Scientist: We have a target, the DNA mismatch endonuclease (Patch repair protein) from Actinomycetes, possibly only one domain of it, and a 79-residue minibinder against it.
Target sequence: MSTDQPVPRDEGVSRRMRSQREFDTGIEVTLRKLLWNRGLRYRVHAQVIPGTRRKVDLVFPRAKVAVFVDGCFWHGCPRHYTAPANNNSWWLKKVTVNRARDIDSFKRLRAANWRVIRVWEHQDLVLAADRIEVLVRAGGKLDM
Starting binder: MAHVYAFRIKEKDDIFYVPVLAAENGKIKPVSSKEAKKLVEEVAEYLKKEYGAVFVGSYEVEAESPYDAYEKVLELLEQ

The predicted pose of the binder on its target:
């Protein structure tokens, strides 16, 4: 059945989707450089979510800090999340699954005593790095 | 009070739940609305068709936001 790509009637939406993935990669690289320059040593794309094969963008295993670097478009950022108009219902369907997967991942990590930080593309990366540094250096003191 | 419809998705070896509810501008919307019911049905059909999702139940939870409702329902499902 359905063979029609749910292509938006304007090309801007398709281009934005491609650009969003590339932007997310750039944000992750920038954040990693900020953290590295602060002497923080992370693992990337680590499989630490209990009971799953999902990977976390950045982790600090000894401090048990997990960092997700997410684009606002694909992961339903509360600040930029807007219910799409009629022509973007497939976007809403995709975001719904991504949000559910994210919530499940965060819950599993928190149940295993991980601190979870999500960094959205709209956030100031220096401030995000500041927050991560505080948690990582205080590691054991923030235990549950 | 939020009325949430829950689905189970299996992606490869990963299993997780997808709570579905009606929301507008970040606020929970009553399911009695004709528009809200239709939107929930469209998302449900998509989940079944694209992910092979299986309906696992409906829940009523007190929640201040869609995120809050999602987390509460997921906690109930992990019983």
């Amino acid at each position: 059945m359905s063979t029609d790509q749910p292509v938006p009637r304007d090309e801007g939406v398709s281009r934005r989707m491609r650009s969003q993935r590339e932007f997310d990669t750039g944000i992750e690289v920038t954040l990693r450089k900020l953290l590295w320059n602060r002497g923080l040593r992370y693992r990337v794309h680590a499989q630490v979510i209990p009971g799953t094969r999902r990977k976390v963008d950045l982790v600090f295993p000894r401090a048990k800090v997990a960092v997700f670097v997410d684009g606002c478009f694909w992961h339903g950022c509360p600040r930029h999340y807007t219910a799409p108009a009629n022509n973007n219902s497939w976007w809403l369907k995709k975001v719904t699954v991504n949000r559910a997967r994210d919530i499940d991942s965060f819950k599993r990590l928190r149940a295993a005593n991980w601190r979870v930080i999500r960094v959205w593309e709209h956030q100031d990366l220096v401030l995000a790095a500041d927050r991560i540094e505080v948690l990582v250096r205080a590691g054991g003191k923030l235990d549950m | 009070m939020a009325h949430v419809y829950a689905f189970r998705i299996k992606e490869k070896d990963d299993i997780f739940y997808v709570p579905v509810l009606a929301a507008e501008n970040g606020k929970i919307k009553p399911v009695s609305s004709k528009e809200a019911k239709k939107l929930v049905e469209e998302v449900a059909e998509y989940l079944k068709k694209e992910y092979g999702a299986v309906f696992v139940g409906s829940y009523e939870v007190e929640a201040e936001s869609p995120y809050d409702a999602y987390e509460k329902v997921l906690e109930l499902l992990e019983q």
Where does the binder sit?

Colleague: Mostly along the target's helical stretch from S89 to R108, with loop residues G51 to R54 and Y81, and strand residue R118, at the edges. The surface mixes basic side chains (K93, R99, R101, K107) with nonpolar ones (L92, V97, A100, I103). Everything we discuss, structures and outcomes alike, is computed; none of it is measured. The starting design is our first parent.

Scientist: The first variant carries Y17→M and V18→Y on strand 2, plus E42→W on helix 1. How does it do?

Colleague: It scores far below the parent, which stays. In the parent, V18 sits against the target's T96 and A100, while Y17 and E42 only graze A100 and K93. The variant has no reliable predicted pose, so its new contacts can't be read. The larger ring at 18 may crowd the helix, but three mutations came together and none can be singled out.

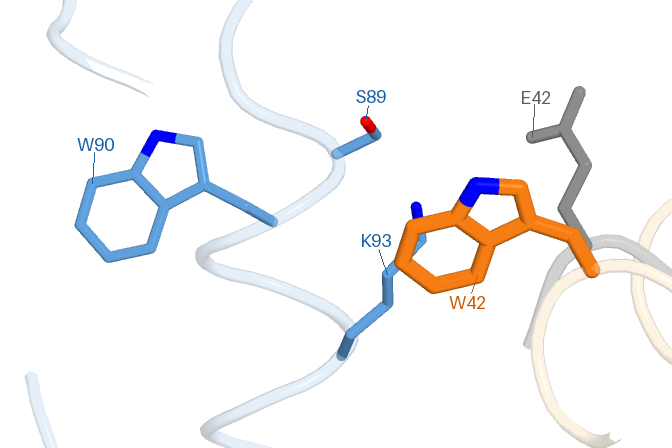
Close-up of E42→W laid onto the earlier design's pose, with the old side chain gray, the new one orange and the target's S89, W90 and K93 blue. Throughout, dashed lines are the polar contacts of just the one model drawn; the discussion ignores those that don't recur across predictions.

Scientist: Next is a single mutation on helix 2, L74→K. What does it do?

Colleague: It scores below the parent, so L74 is kept. That leucine rests on the target's I103, with K107 and R108 nearby. The variant's pose is not dependable, but a likely reason is that lysine gives up a nonpolar contact and brings positive charge towards more positive charge.

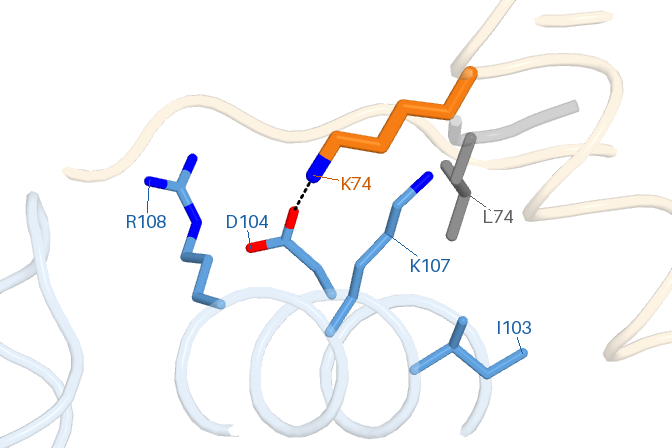
Close-up of L74→K near the target's I103, D104, K107 and R108.

Scientist: What if 74 becomes acidic instead? This variant has L74→E, with Y46→Q on helix 1 and Y67→V on helix 2.

Colleague: This one also scores below the parent and is dropped. Y46 lies on the target's K93; Y67 covers P78 and R99 and hydrogen-bonds to R118. Again the pose is too uncertain to show what replaces those contacts. Valine cannot make tyrosine's side-chain hydrogen bond, which may contribute, but the three mutations can't be separated.

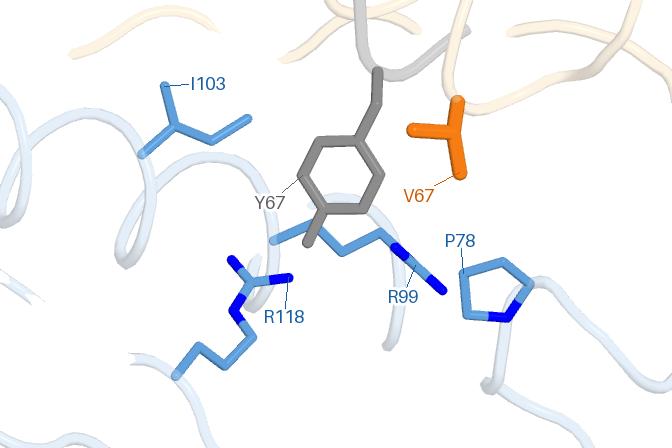
Close-up of Y67→V near the target's P78, R99, I103 and R118.

Scientist: Now Y70→D alone, on helix 2, where the tyrosine lies over the target's R99. Does it matter?

Colleague: A great deal: the variant scores far above the parent and becomes the new parent. D70 forms a salt bridge with R99 in place of the tyrosine's contact, while F16 loses its contact with the target's V97. Opposite charges meeting at R99 probably account for part of the gain.

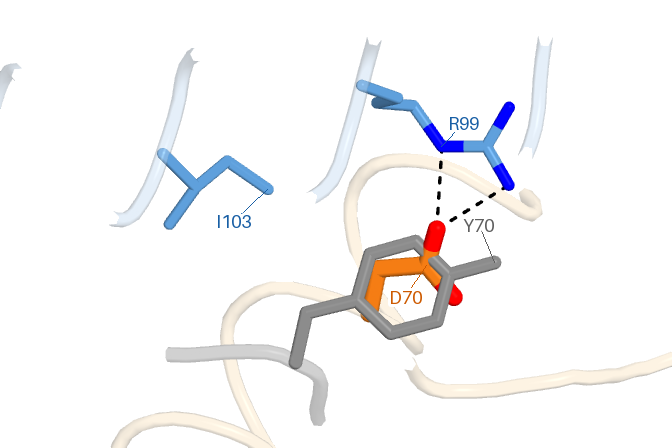
Close-up of Y70→D near the target's R99 and I103.

Scientist: On that parent, G26→H changes a loop residue that just touches the target's Y81. What happens?

Colleague: It scores level with the parent and isn't carried forward. The histidine makes many new contacts: it lies against the target's R79, H80 and Y81, its side chain hydrogen-bonds to their backbone, and its own backbone pairs with that of Y81. Why all this brings no predicted gain, the contacts don't say.

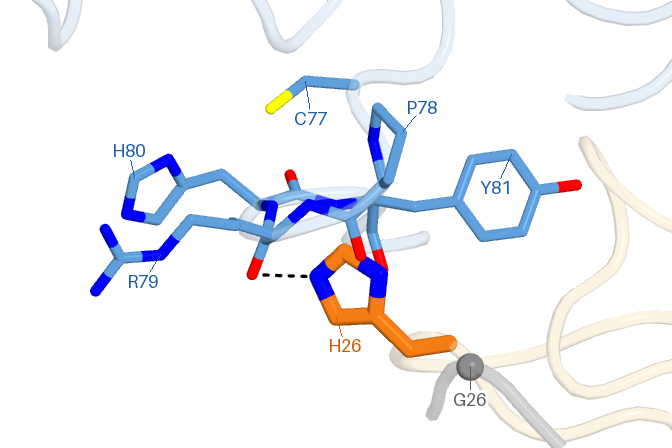
Close-up of G26→H near the target's C77, P78, R79, H80 and Y81.

Scientist: Then D14→Y on strand 2, E71→I on helix 2 and Q79→G at the C-terminal end, together?

Colleague: That variant scores below the parent, which stays. Y14 still rests on the target's T52 but loses D14's salt bridge with R54, and neighbouring D13 loses its own with R53. I71 keeps E71's contact with I103, and residue 79 has no steady contact either way. The lost charge pairing is the likeliest cause, though the mutations came as a set.

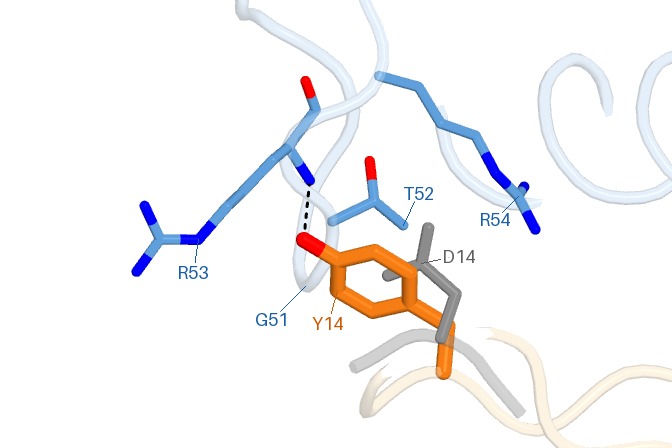
Close-up of D14→Y near the target's G51, T52, R53 and R54.

Scientist: Another set: A23→I and N25→E in the loop, and E42→R on helix 1.

Colleague: It scores below the parent and goes no further. I23 stays against the target's Y81, as A23 did, and residue 25 still only brushes Y81 and T82. E42, however, hydrogen-bonds to the target's S89, and R42 does not. V43 also loses its contact with T96. Arginine beside the target's K93 may be unfavourable, but the set doesn't prove it.

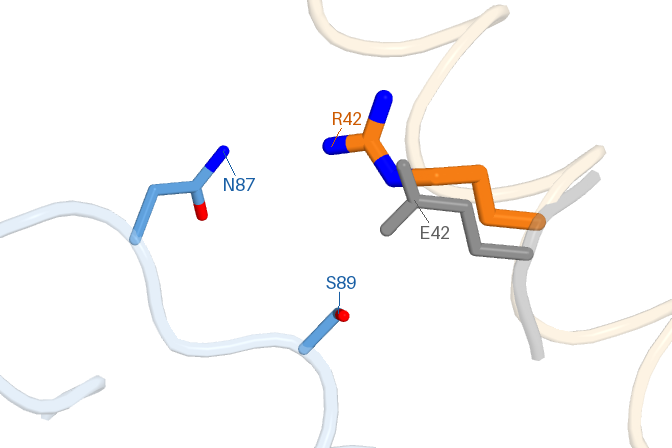
Close-up of E42→R near the target's N87 and S89.

Scientist: V43, on helix 1, touches the target's L92, K93 and T96. What does V43→Y do alone?

Colleague: It scores far below the parent, so valine remains. Y43 gains a side-chain hydrogen bond to the backbone of K93 and keeps K93 and T96, but leaves L92. The whole pose shifts: V18 loses T96, E42 loses its bond to S89, and F16 picks up V97. The ring is probably too bulky for this spot.

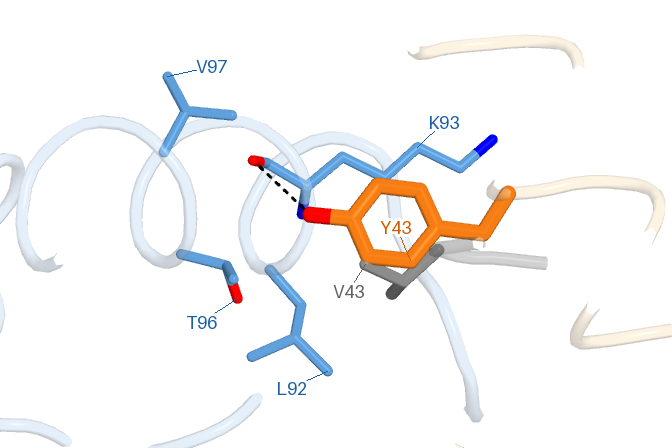
Close-up of V43→Y near the target's L92, K93, T96 and V97.

Scientist: Try smaller changes on helix 1, E42→D and V43→I, with L74→F on helix 2.

Colleague: This variant scores above the parent and replaces it. F74 reaches the target's A100, I103, D104 and K107, where L74 met only I103. I43 keeps L92 but not K93 or T96, D42 loses the hydrogen bond to S89, and D13 loses its salt bridge with R53. The wider nonpolar contact at 74 may outweigh those losses, but credit belongs to the set.

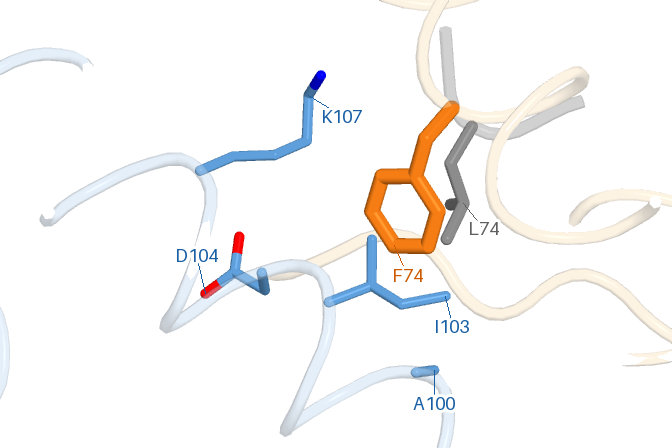
Close-up of L74→F near the target's A100, I103, D104 and K107.

Scientist: From there, I43→T, D70→F and F74→L?

Colleague: Far below the parent, which holds. T43 loses the target's L92, F70 gives up the salt bridge with R99 for contact with A100, and L74 shrinks back to I103 alone. The pose shifts too, costing L39 its contact with L92 and Y67 its hydrogen bond to R118. I9 and F16 gain V97, and D14 bonds to the backbone of R53. Losing nonpolar contact and charge pairing together is a plausible cause.

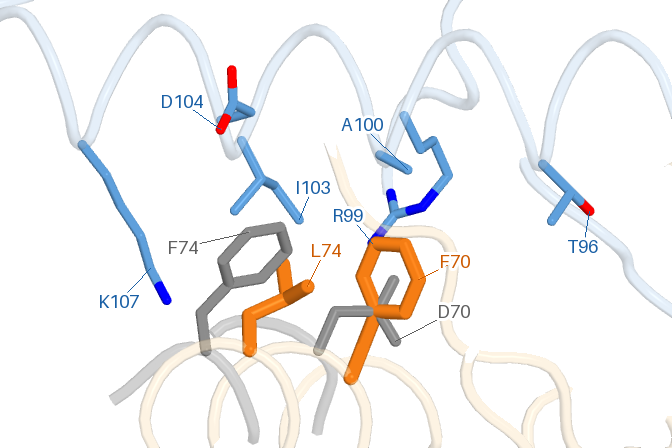
Close-up of F74→L and D70→F near the target's T96, R99, A100, I103, D104 and K107.

Scientist: I9, on strand 1, has only a light touch on the target's V97. What about I9→A?

Colleague: It scores below the parent, so I9 stays. A9 has no steady contact with the target, and F74 lets go of D104, although F16 gains V97. The smaller side chain probably leaves this edge less well filled.

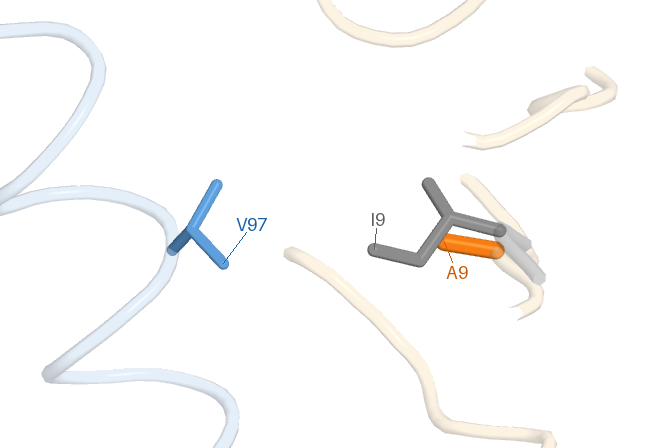
Close-up of I9→A near the target's V97.

Scientist: Next, F16→E on strand 2, D42→Y on helix 1 and D70→E on helix 2.

Colleague: The variant scores far below the parent and is set aside. F16 lies across the target's A100, R101 and D104, and D70 pairs with R99. With no trustworthy pose, the replacements can't be read. Putting a charge where an aromatic ring makes broad contact is a likely problem, though not an isolated one.

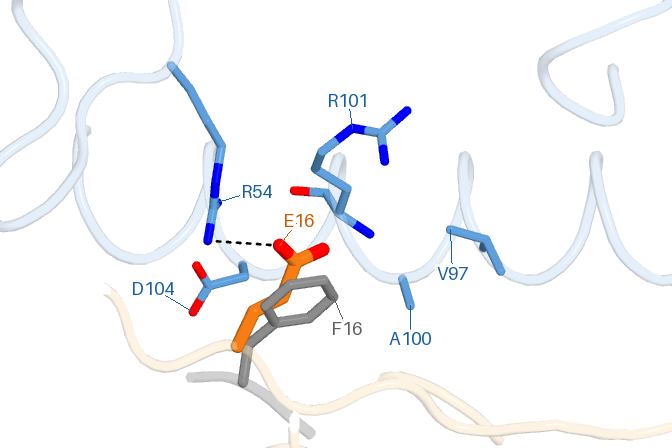
Close-up of F16→E near the target's R54, V97, A100, R101 and D104.

Scientist: And E24→K, a charge reversal in the loop?

Colleague: It scores level with the parent, which is kept. Neither side chain has a steady contact with the target, which fits the lack of change.

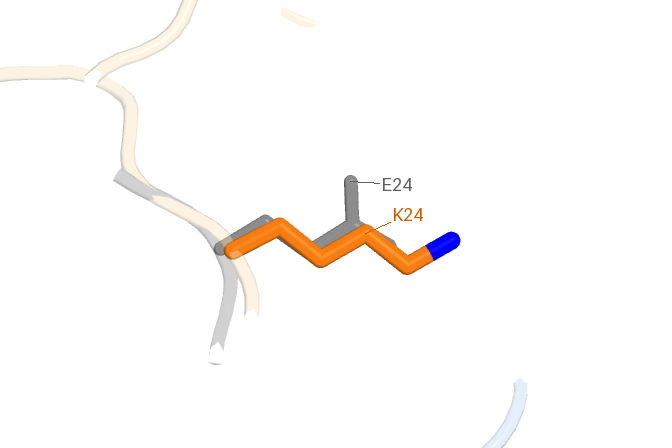
Close-up of E24→K, with no target residue close enough to be drawn.

Scientist: E11, on strand 1, forms a salt bridge with the target's R101. What if E11→Q removes the charge?

Colleague: The variant scores below the parent, so E11 remains. Q11 makes no steady contact. D14 also loses T52 and Y67 its bond to R118, while F16 gains V97 and L39 gains S89. Losing the charge that pairs with R101 is the simplest explanation.

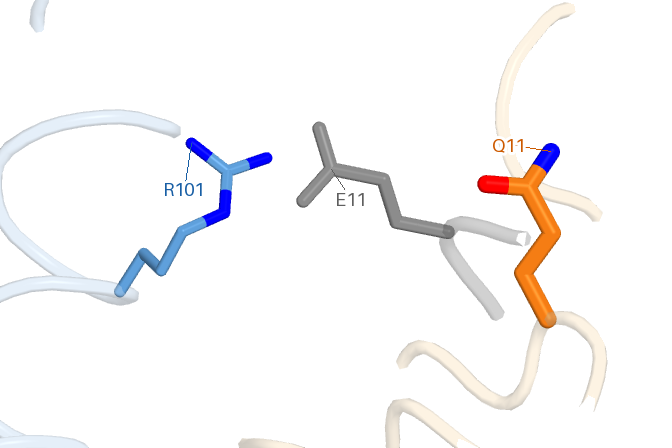
Close-up of E11→Q near the target's R101.

Scientist: Now A23→E in the loop, with L39→I and D42→E on helix 1.

Colleague: This scores above the parent and takes its place. E23 forms a salt bridge with the target's R99, hydrogen-bonds to Y81 and rests on L92. E42 regains the bond to S89, and D13 its salt bridge with R53. Against that, I39 has less contact with L92 than leucine had, and Y67 loses R118. The added polar and charged contacts may drive the gain, but the three mutations aren't separated.

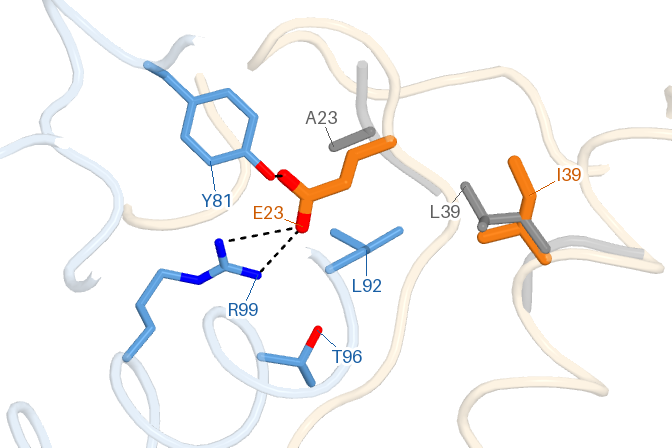
Close-up of A23→E and L39→I near the target's Y81, L92, T96 and R99.

Scientist: On this parent, S32→V in a loop, E42→K on helix 1 and E78→K on helix 2?

Colleague: It scores below the parent and isn't adopted. K42 loses the bond to the target's S89, and K78 loses E78's salt bridge with K107. I43 also leaves T96, and D70 has less contact with R99. Residue 32 touches nothing steadily in either version. Two lysines facing a basic surface probably hurt, though the mutations are pooled.

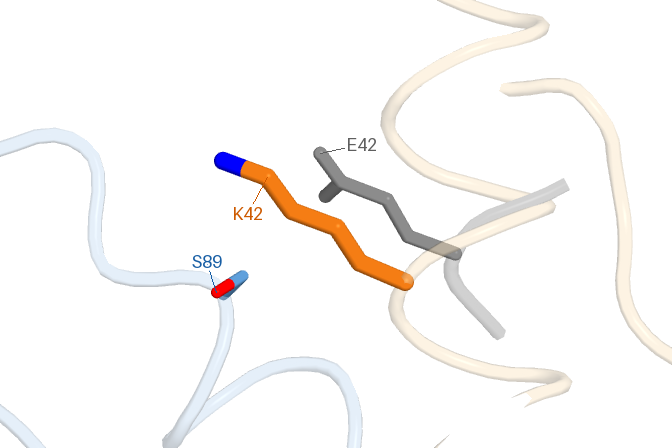
Close-up of E42→K near the target's S89.

Scientist: Back to position 70, with D70→M alone.

Colleague: It scores level with the parent, and D70 is retained. M70 loses the salt bridge but still lies on the target's R99 and adds A100. Nonpolar contact may make up for the missing charge, so the salt bridge can't be the only route to a good score here.

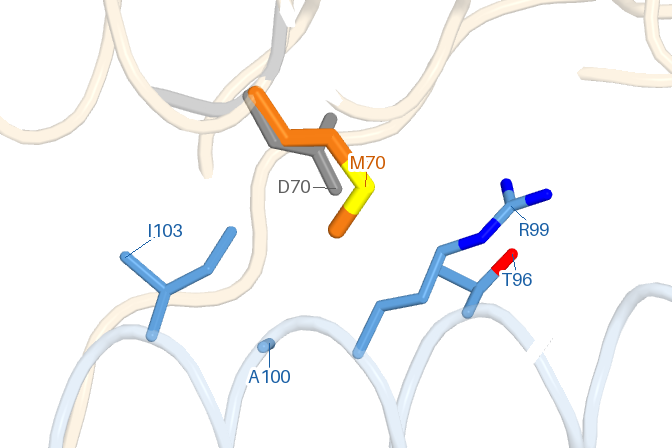
Close-up of D70→M near the target's T96, R99, A100 and I103.

Scientist: And E23→I in the loop, Y51→F on helix 1 and E71→M on helix 2?

Colleague: That scores below the parent, which stands. I23 keeps L92 and Y81 but loses E23's salt bridge with R99 and its hydrogen bond to Y81. F51 still meets V97, and M71 still meets I103. D13 loses its salt bridge with R53, and Y67 and D70 lose contact with R99. Less polar pairing is the likely reason, with the credit unresolved.

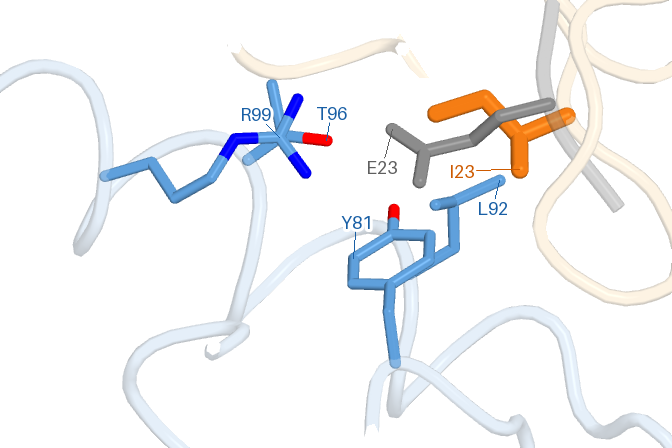
Close-up of E23→I near the target's Y81, L92, T96 and R99.

Scientist: So which design comes out on top?

Colleague: The parent with E23, I39 and E42, which also carries I43, D70 and F74. It scores far above the starting design, and its predicted interface is confident.
Final binder: MAHVYAFRIKEKDDIFYVPVLAEENGKIKPVSSKEAKKIVEEIAEYLKKEYGAVFVGSYEVEAESPYDADEKVFELLEQ

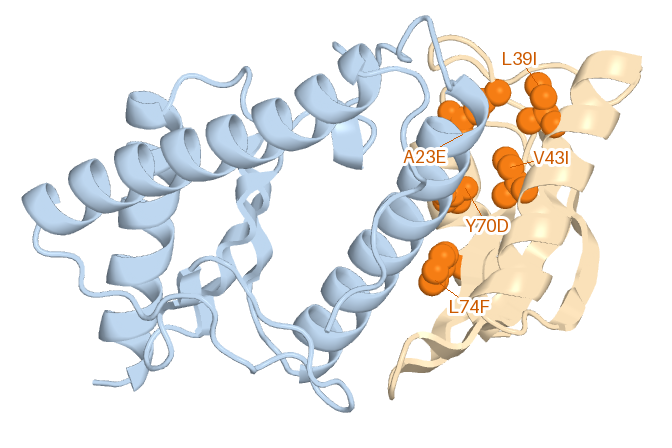
The whole final complex, target pale blue and binder pale orange, with the side chains that differ from the start as orange spheres.

Scientist: What does this target want from a binder?

Colleague: The predictions favor acids facing its basic residues, around a nonpolar core. E11 opposite R101 has the clearest support, since E11→Q falls alone. D13 and D14 opposite R53 and R54, E23 opposite R99 and E78 opposite K107 fit the same pattern, but were tested only in sets or not directly. At 42, both acids appear in variants that rise, while lysine, arginine and the aromatics appear only in sets that fall.

Scientist: And the nonpolar part?

Colleague: Keep F16 on A100 and R101, and a compact branched side chain at 43: tyrosine alone falls far there, and threonine falls within a set. At 74, a nonpolar side chain is favored. Lysine fails alone, and phenylalanine offers the widest contact, though its gain came in a set. I9 is worth keeping despite its light touch.

Scientist: Where is there freedom, and what should be avoided?

Colleague: Position 70 accepts aspartate or methionine about equally, and aspartate is far better than the original tyrosine. Positions 24 and 26 tolerate change without predicted benefit. Avoid adding positive charge against the basic helix, bulky rings at 43, and trading away salt bridges. And don't count contacts alone: G26→H gains many and scores no better.